Target, an antibiotic biosynthesis monooxygenase from Gammaproteobacteria (possibly one domain of it): MSAPDTPLVFYVKLQVKPERVQDWLDALHTLVDRMADEPAFVSCDLHRDAQDPTLFTLYERWNEASVEDFLAHQSTDYRAAYDALLPELLQRPREPQVLELLQSWR
Starting binder, a nanobody and the first reference: QVQLVESGGGLVQAGGSLRLSCAASGSTISIYNMGWYRQAPGKQRDFLAVININGGTYYADSVKGRFTISRDNAKNTAYLQMNSLKVEDTAVYYCAAYKPFFFGGWYWGQGTQVTVSS

The predicted pose of the binder on its target:
């Protein structure tokens, strides 16, 4: 079992309330700034859907061996603060997927 | 599916205390973050407090120092201790449960009315 060879990958879809987009972006930047200091953090790409200005995706990569190991590190105050705001900022709960890398082309 | 029922609301004089309970069924709360929110008539719902699965807490500035969230996983119940109540604390109070990060939706109780009289 080796975390360095294949990072743990999440794809997270977020449908944000139209009137709260900037509030959500601010909350996300605060969260990601703290997450970027974590030892296991590799990257987080934020995209906005080209047609729907309220639909966003996060593409996250982490040096964790498993989802279980990743979840063991989720009890931080800044994650709790971010997660608690989401019912007021999002139209619906996040839609996360756990992904397995099969192949990369450069 | 977790189901949530709040209790402990009622009428209380300003300066008084109330303890709200959020009893869960259908699932253990040990896998959920538990939160308290409130909504006064004509206002948006406000976040008040959250307690993580490992016991970490975070509070809105408006209630910090006056309200305390706690959980008792053995009784499958979360609590909100409210001290030094003010008339502006009058609202319907809601309990919520959700998994950290990427599992499940938001589960809400029906709400319990808290009325603070001067």
């Amino acid at each position: 079992m080796s975390a360095p060879d294949t990072p743990l990958v999440f794809y997270v879809k977020l449908q944000v309330k139209p009137e709260r987009v900037q509030d959500w972006l601010d909350a996300l930047h605060t969260l990601v700034d703290r997450m970027a200091d974590e030892p296991a953090f590799v990257s987080c790409d934020l995209h906005r859907d080209a047609q729907d200005p309220t639909l966003f995706t996060l593409y996250e990569r982490w040096n964790e061996a498993s989802v279980e190991d990743f979840l063991a590190h989720q009890s931080t105050d800044y994650r709790a603060a971010y997660d608690a705001l989401l019912p007021e900022l999002l139209q619906r709960p996040r839609e996360p997927q756990v992904l397995e890398l099969l192949q990369s082309w450069r | 599916q977790v189901q949530l029922v709040e209790s402990g609301g009622g009428l209380v004089q300003a300066g008084g205390s109330l303890r709200l309970s959020c009893a869960a069924s259908g699932s253990t709360i040990s896998i959920y973050n538990m939160g308290w929110y409130r909504q006064a008539p004509g206002k948006q719902r406000d976040f008040l407090a959250v307690i993580n699965i490992n016991g970490g807490t975070y509070y809105a500035d408006s209630v910090k120092g006056r309200f305390t969230i706690s959980r008792d996983n053995a009784k499958n119940t979360a609590y909100l201790q409210m001290n030094s109540l003010k008339v502006e604390d009058t609202a319907v109070y809601y309990c919520a449960a959700y998994k950290p990060f990427f599992f499940g939706g938001w589960y809400w109780g029906q709400g319990t009315q808290v009325t603070v009289s001067s």

All structures and binding effects described here are model predictions, not experimental findings. Residues are numbered sequentially along each chain as shown.

The target site is mostly helical. Nonpolar side chains (V67, F70, L71, A80, A81, A84, L85, P87) lie among charged and polar ones (Q74, D77, R79, D83, E88), bordered by strand residues F10 and V12 and loop residues S75, R94 and P96. In the starting model, the binder's CDR3 supplies most of the contact: F101, F102 and F103 cover F10, F70, V67, L71 and P96, while W106 lies against L86, P87, L90, R92 and P93. CDR2 sits over the helix around A80, A81 and A84. From the framework, Y37 hydrogen-bonds to the backbone of A84 and R45 forms a salt bridge with E88.

The first candidate carries I53T in CDR2. I53 makes only marginal contact with target S75. The predicted affinity is at parity with the reference, which stays unchanged. T53 has no steady target contact in the model, so little appears to be at stake when this side chain becomes smaller and more polar.

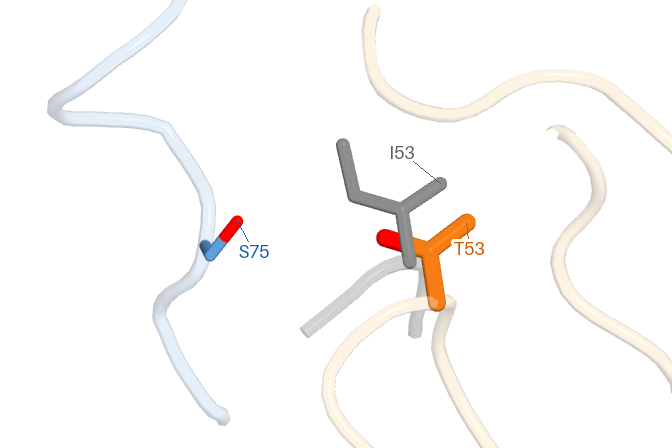
I53T in CDR2 near target S75, with the old side chain in gray, the new one in orange and the target in blue. Only one of the repeated predictions is pictured each time, with dashes for its possible hydrogen bonds; some don't hold up in repeat predictions, and the text doesn't count them.

The next candidate carries N52H, also in CDR2, where N52 rests against target A80. Following this edit, the target is predicted to be bound worse than by the reference, which is kept. H52 leaves A80 and lies against S75 instead. The larger ring may fit less well over this part of the helix.

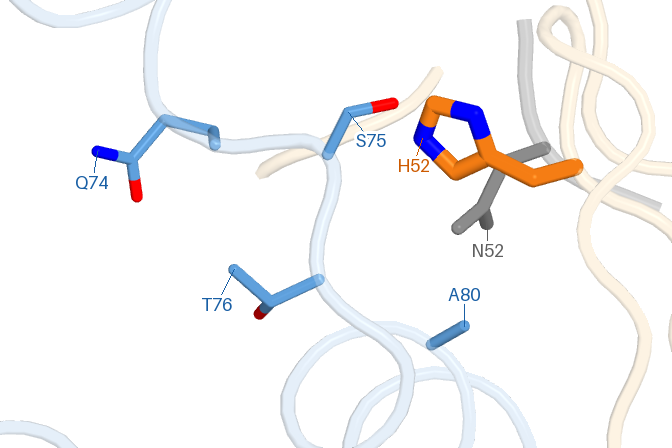
N52H in CDR2, with target residues Q74, S75, T76 and A80.

F102H changes a CDR3 aromatic that covers target F10 and P96. For this edit, the model expects binding to hold, and the reference remains as it was. H102 contacts V12, R94 and P96 and adds a hydrogen bond to R94. A plausible reading is that the new polar contact makes up for the lost nonpolar cover on F10.

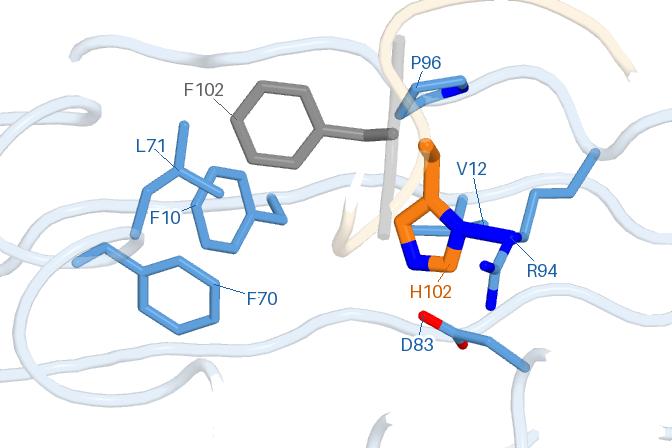
F102H in CDR3, with target residues F10, V12, F70, L71, D83, R94 and P96.

G105M places a long side chain near the end of CDR3, where G105 just reaches target P93. As far as binding the target goes, the edit is predicted to be detrimental, so it is not carried forward. M105 gains nothing beyond the same marginal contact with P93, although the binder's Q44 picks up a hydrogen bond to R20. The added bulk probably has no useful place to go.

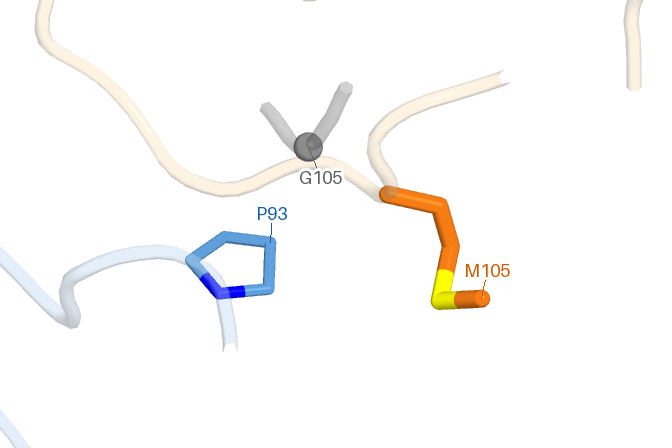
G105M in CDR3, beside target P93.

G105L tests a branched side chain at the same position, again starting from a glycine that only grazes P93. The predicted affinity shows a large loss, and the reference stays. The model does not settle on a reliable placement for this candidate, so its contacts cannot be read. With G105M also unfavorable, the shared suspicion is side-chain size.

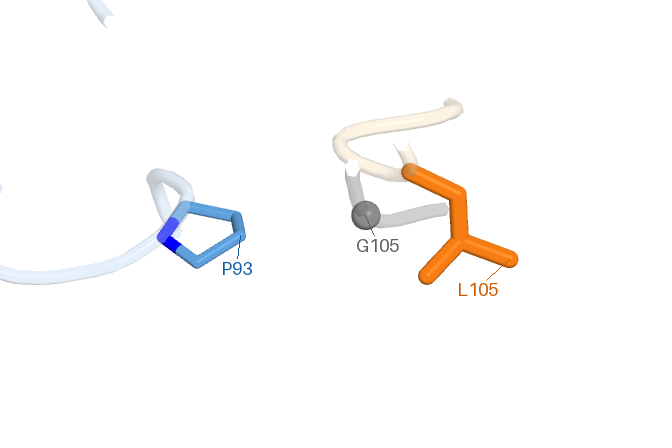
G105L in CDR3, beside target P93.

P100K replaces a CDR3 proline that makes slight contact with target D83. Following this edit, the target is predicted to be bound far worse than by the reference, which is retained. Here too the modelled placement is unreliable. A lysine near D83 might have been expected to help through opposite charge, and the contacts do not explain why it fails to.

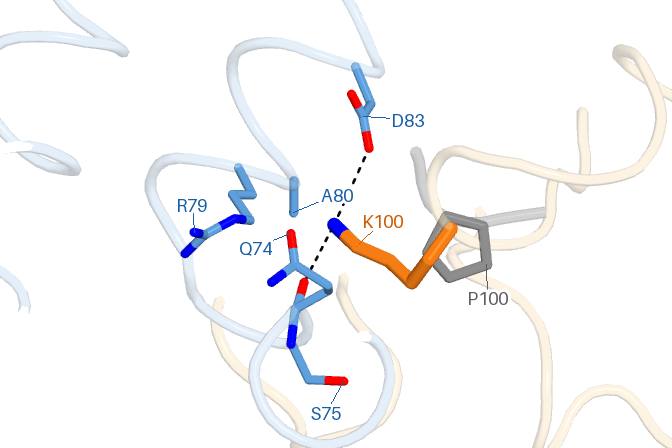
P100K in CDR3, with target residues Q74, S75, R79, A80 and D83.

N52S returns to CDR2 position 52, where the asparagine lies against A80. For this edit, the model expects binding to rise, and the candidate becomes the new reference. S52 gives up the A80 contact for a hydrogen bond to D77, and the binder's R45 gains one to the backbone of P87. A small polar side chain seems to suit the space beside acidic D77.

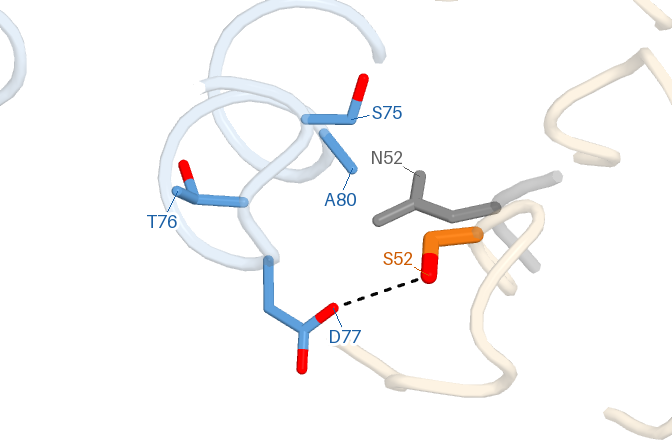
N52S in CDR2, with target residues S75, T76, D77 and A80.

F102D is built on that reference, in which F102 touches F10, V12, R94 and P96. As far as binding the target goes, the edit is predicted to be neutral, and it is not carried forward. D102 forms a salt bridge with R94, while R45 loses its hydrogen bond to P87. The attraction between opposite charges may roughly balance the nonpolar contact given up.

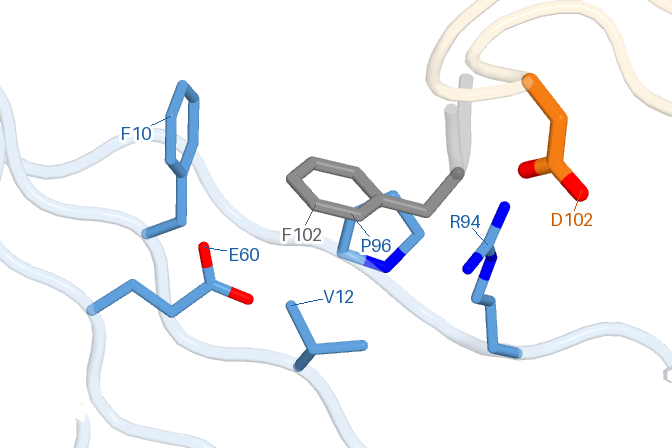
F102D in CDR3, with target residues F10, V12, E60, R94 and P96.

N54F changes a CDR2 asparagine whose side chain hydrogen-bonds to the backbone of target S75. The predicted affinity falls, and the reference is unchanged. F54 still lies against S75 but cannot make that hydrogen bond. Y98 gains one to the backbone of A80, yet R45 loses its own to P87. Replacing a polar partner with a greasy ring is the likely weakness.

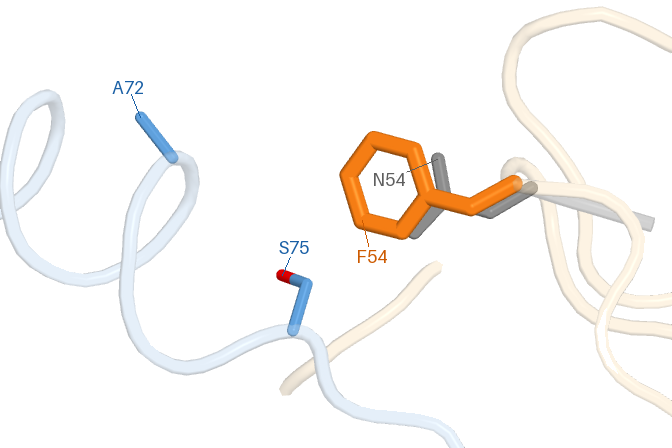
N54F in CDR2, with target residues A72 and S75.

F101L trims a CDR3 aromatic that covers F70, L71, Q74, S75 and R79 and whose backbone hydrogen-bonds to D83 and R94. Following this edit, the target is predicted to be bound better than by the reference, and the candidate replaces it. L101 keeps its cover on F70, L71, Q74 and R79, though those backbone hydrogen bonds are gone. Nearby, N54 now hydrogen-bonds to D77 and Y98 to the backbone of A80. Leucine appears to supply enough nonpolar surface without the aromatic ring.

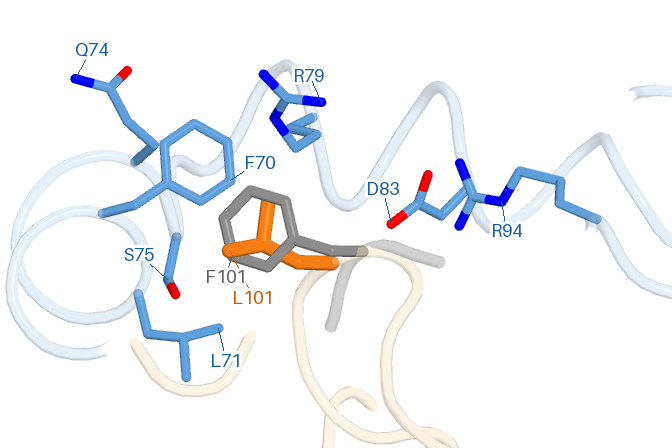
F101L in CDR3, with target residues F70, L71, Q74, S75, R79, D83 and R94.

S52K puts a positive charge where S52 hydrogen-bonds to D77. For this edit, the model expects binding to fall steeply, so the reference is kept. K52 does form a salt bridge with D77 and lies against A80, but N54 loses its hydrogen bonds to S75 and D77, and Y98 loses its bond to A80. The longer side chain may cost more in its surroundings than its charge returns.

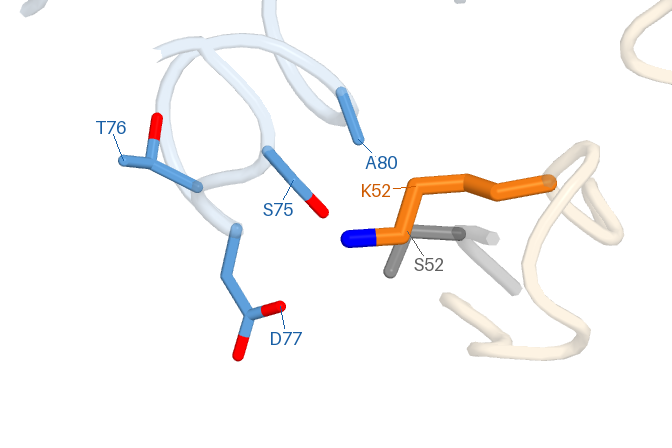
S52K in CDR2, with target residues S75, T76, D77 and A80.

The next candidate joins S52G in CDR2 with F103L in CDR3. S52 hydrogen-bonds to D77, while F103 covers F10, V67, P96 and V98. As far as binding the target goes, the pair is predicted to be detrimental, and neither edit is carried forward. G52 only grazes D77 and A80, and L103 covers L71 and P96. The loss of the serine's polar group may contribute, but the two effects cannot be separated here.

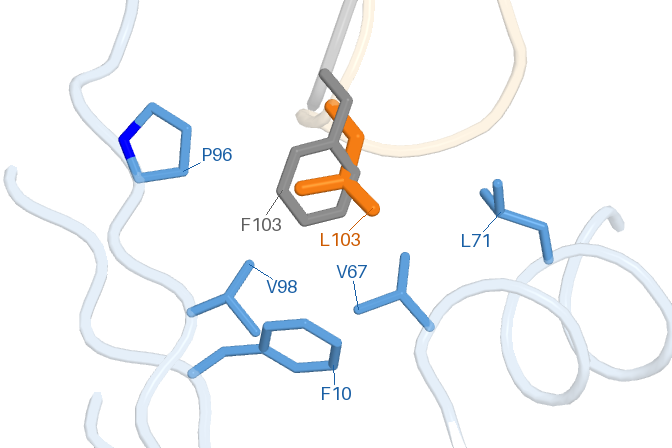
F103L, from the candidate that also carries S52G, with target residues F10, V67, L71, P96 and V98.

Three edits then arrive together: Y58N in CDR2, and Y98F and F102D in CDR3. Y58 lies against A81; Y98 hydrogen-bonds to the backbone of A80 and touches D83 and A84; F102 covers F10, V12, R94 and P96. The predicted affinity gains, and the candidate becomes the reference. N58 stays on A81, and F98 stays on D83 and A84 without the hydrogen bond. D102 reaches P93 and R94, with a salt bridge to R94. That charge pairing is a plausible help, but F102D alone was neutral in an earlier background, so the credit remains shared.

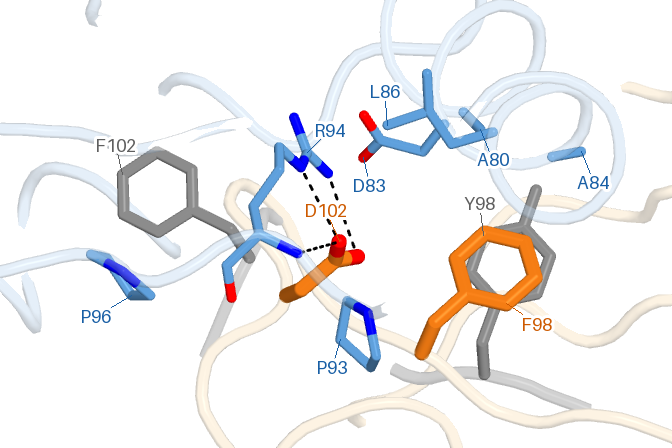
F102D and Y98F in CDR3, with target residues A80, D83, A84, L86, P93, R94 and P96.

F103L returns, now paired with W106I, also in CDR3. F103 covers F10, V67, P96 and V98, and W106 lies broadly over L86, P87, L90, R92 and P93. Following these edits, the target is predicted to be bound better than by the reference, and the candidate takes its place. L103 contacts F10, F70, L71 and P96, whereas I106 barely reaches P87. L101 regains a backbone hydrogen bond to D83, although D102 now sits near that like-charged residue. Leucine evidently can fill the nonpolar pocket in the model, but the gain cannot be assigned to either edit.

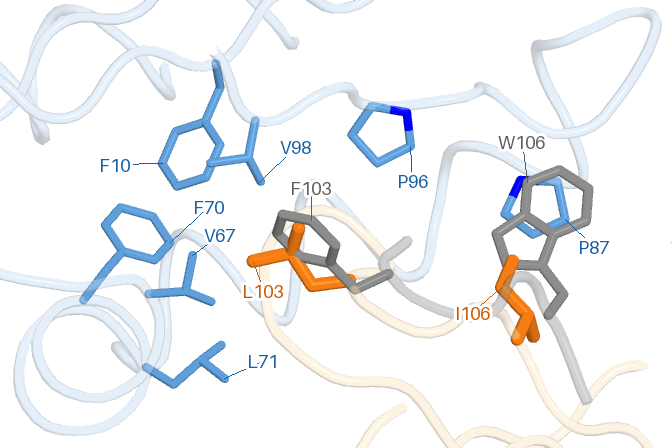
F103L and W106I in CDR3, with target residues F10, V67, F70, L71, P87, P96 and V98.

I106T alters the same CDR3 position, where I106 makes only slight contact with P87. For this edit, the model expects binding to hold, and the reference is not replaced. T106 has no steady target contact, which fits a position that contributes little once the tryptophan is gone.

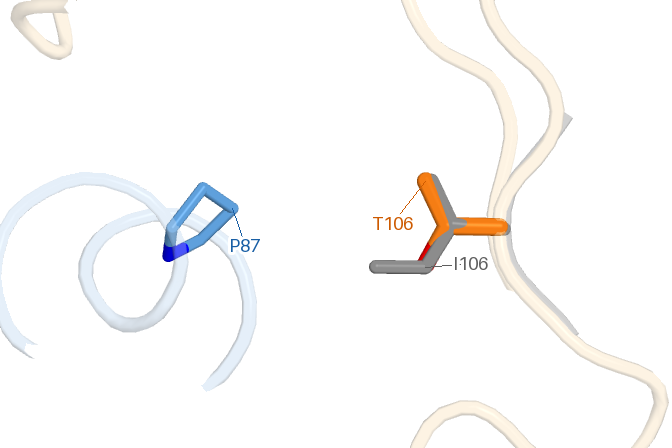
I106T in CDR3, beside target P87.

S52Y places a large aromatic at the CDR2 position where S52 hydrogen-bonds to D77. As far as binding the target goes, the edit is predicted to be strongly detrimental, and the reference stands. The binder settles in a different pose, with Y52 against P87. The serine's place beside D77 probably cannot take a side chain this large.

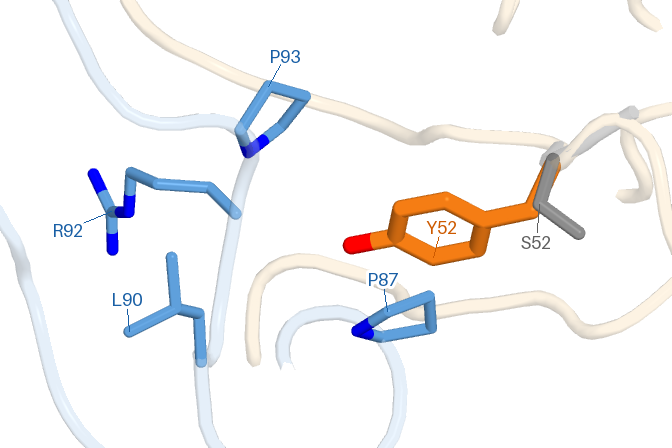
S52Y in CDR2, with the old binder laid onto the new pose and target residues P87, L90, R92 and P93.

The overall best is therefore the candidate that brought in F103L and W106I, on top of N52S, F101L, Y58N, Y98F and F102D. It is predicted to bind far better than the starting design, and its modelled interface is confident.

Best design: QVQLVESGGGLVQAGGSLRLSCAASGSTISIYNMGWYRQAPGKQRDFLAVISINGGTNYADSVKGRFTISRDNAKNTAYLQMNSLKVEDTAVYYCAAFKPLDLGGIYWGQGTQVTVSS

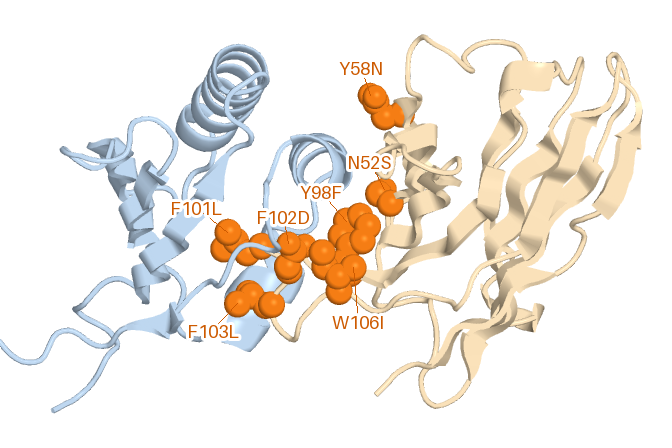
The whole complex, with the target in pale blue, the binder in pale orange and the side chains that differ from the start as orange spheres.

For this target, the predictions favor a CDR3 that sets compact nonpolar side chains into the patch formed by F10, F70, L71 and P96. Leucine serves well at 101; at 103 it appears in both a losing and a winning pair, so its own value is unsettled. Position 102 faces R94 and accepts phenylalanine, histidine or aspartate, with aspartate offering a salt bridge. F98 covers D83 and A84, but its separate effect, like that of N58 on A81, is untested.

In CDR2, position 52 calls for a small side chain that can hydrogen-bond to D77: serine is favored over asparagine, while histidine, lysine and tyrosine all lose. N54 is best left polar to hold the backbone of S75. Framework residues Y37, F47 and W108 continue to support the contact around A84 and P87.

The predictions advise against bulk at G105 and against lysine in place of P100. Positions 53 and 106 look more forgiving: threonine in place of isoleucine changes little at either.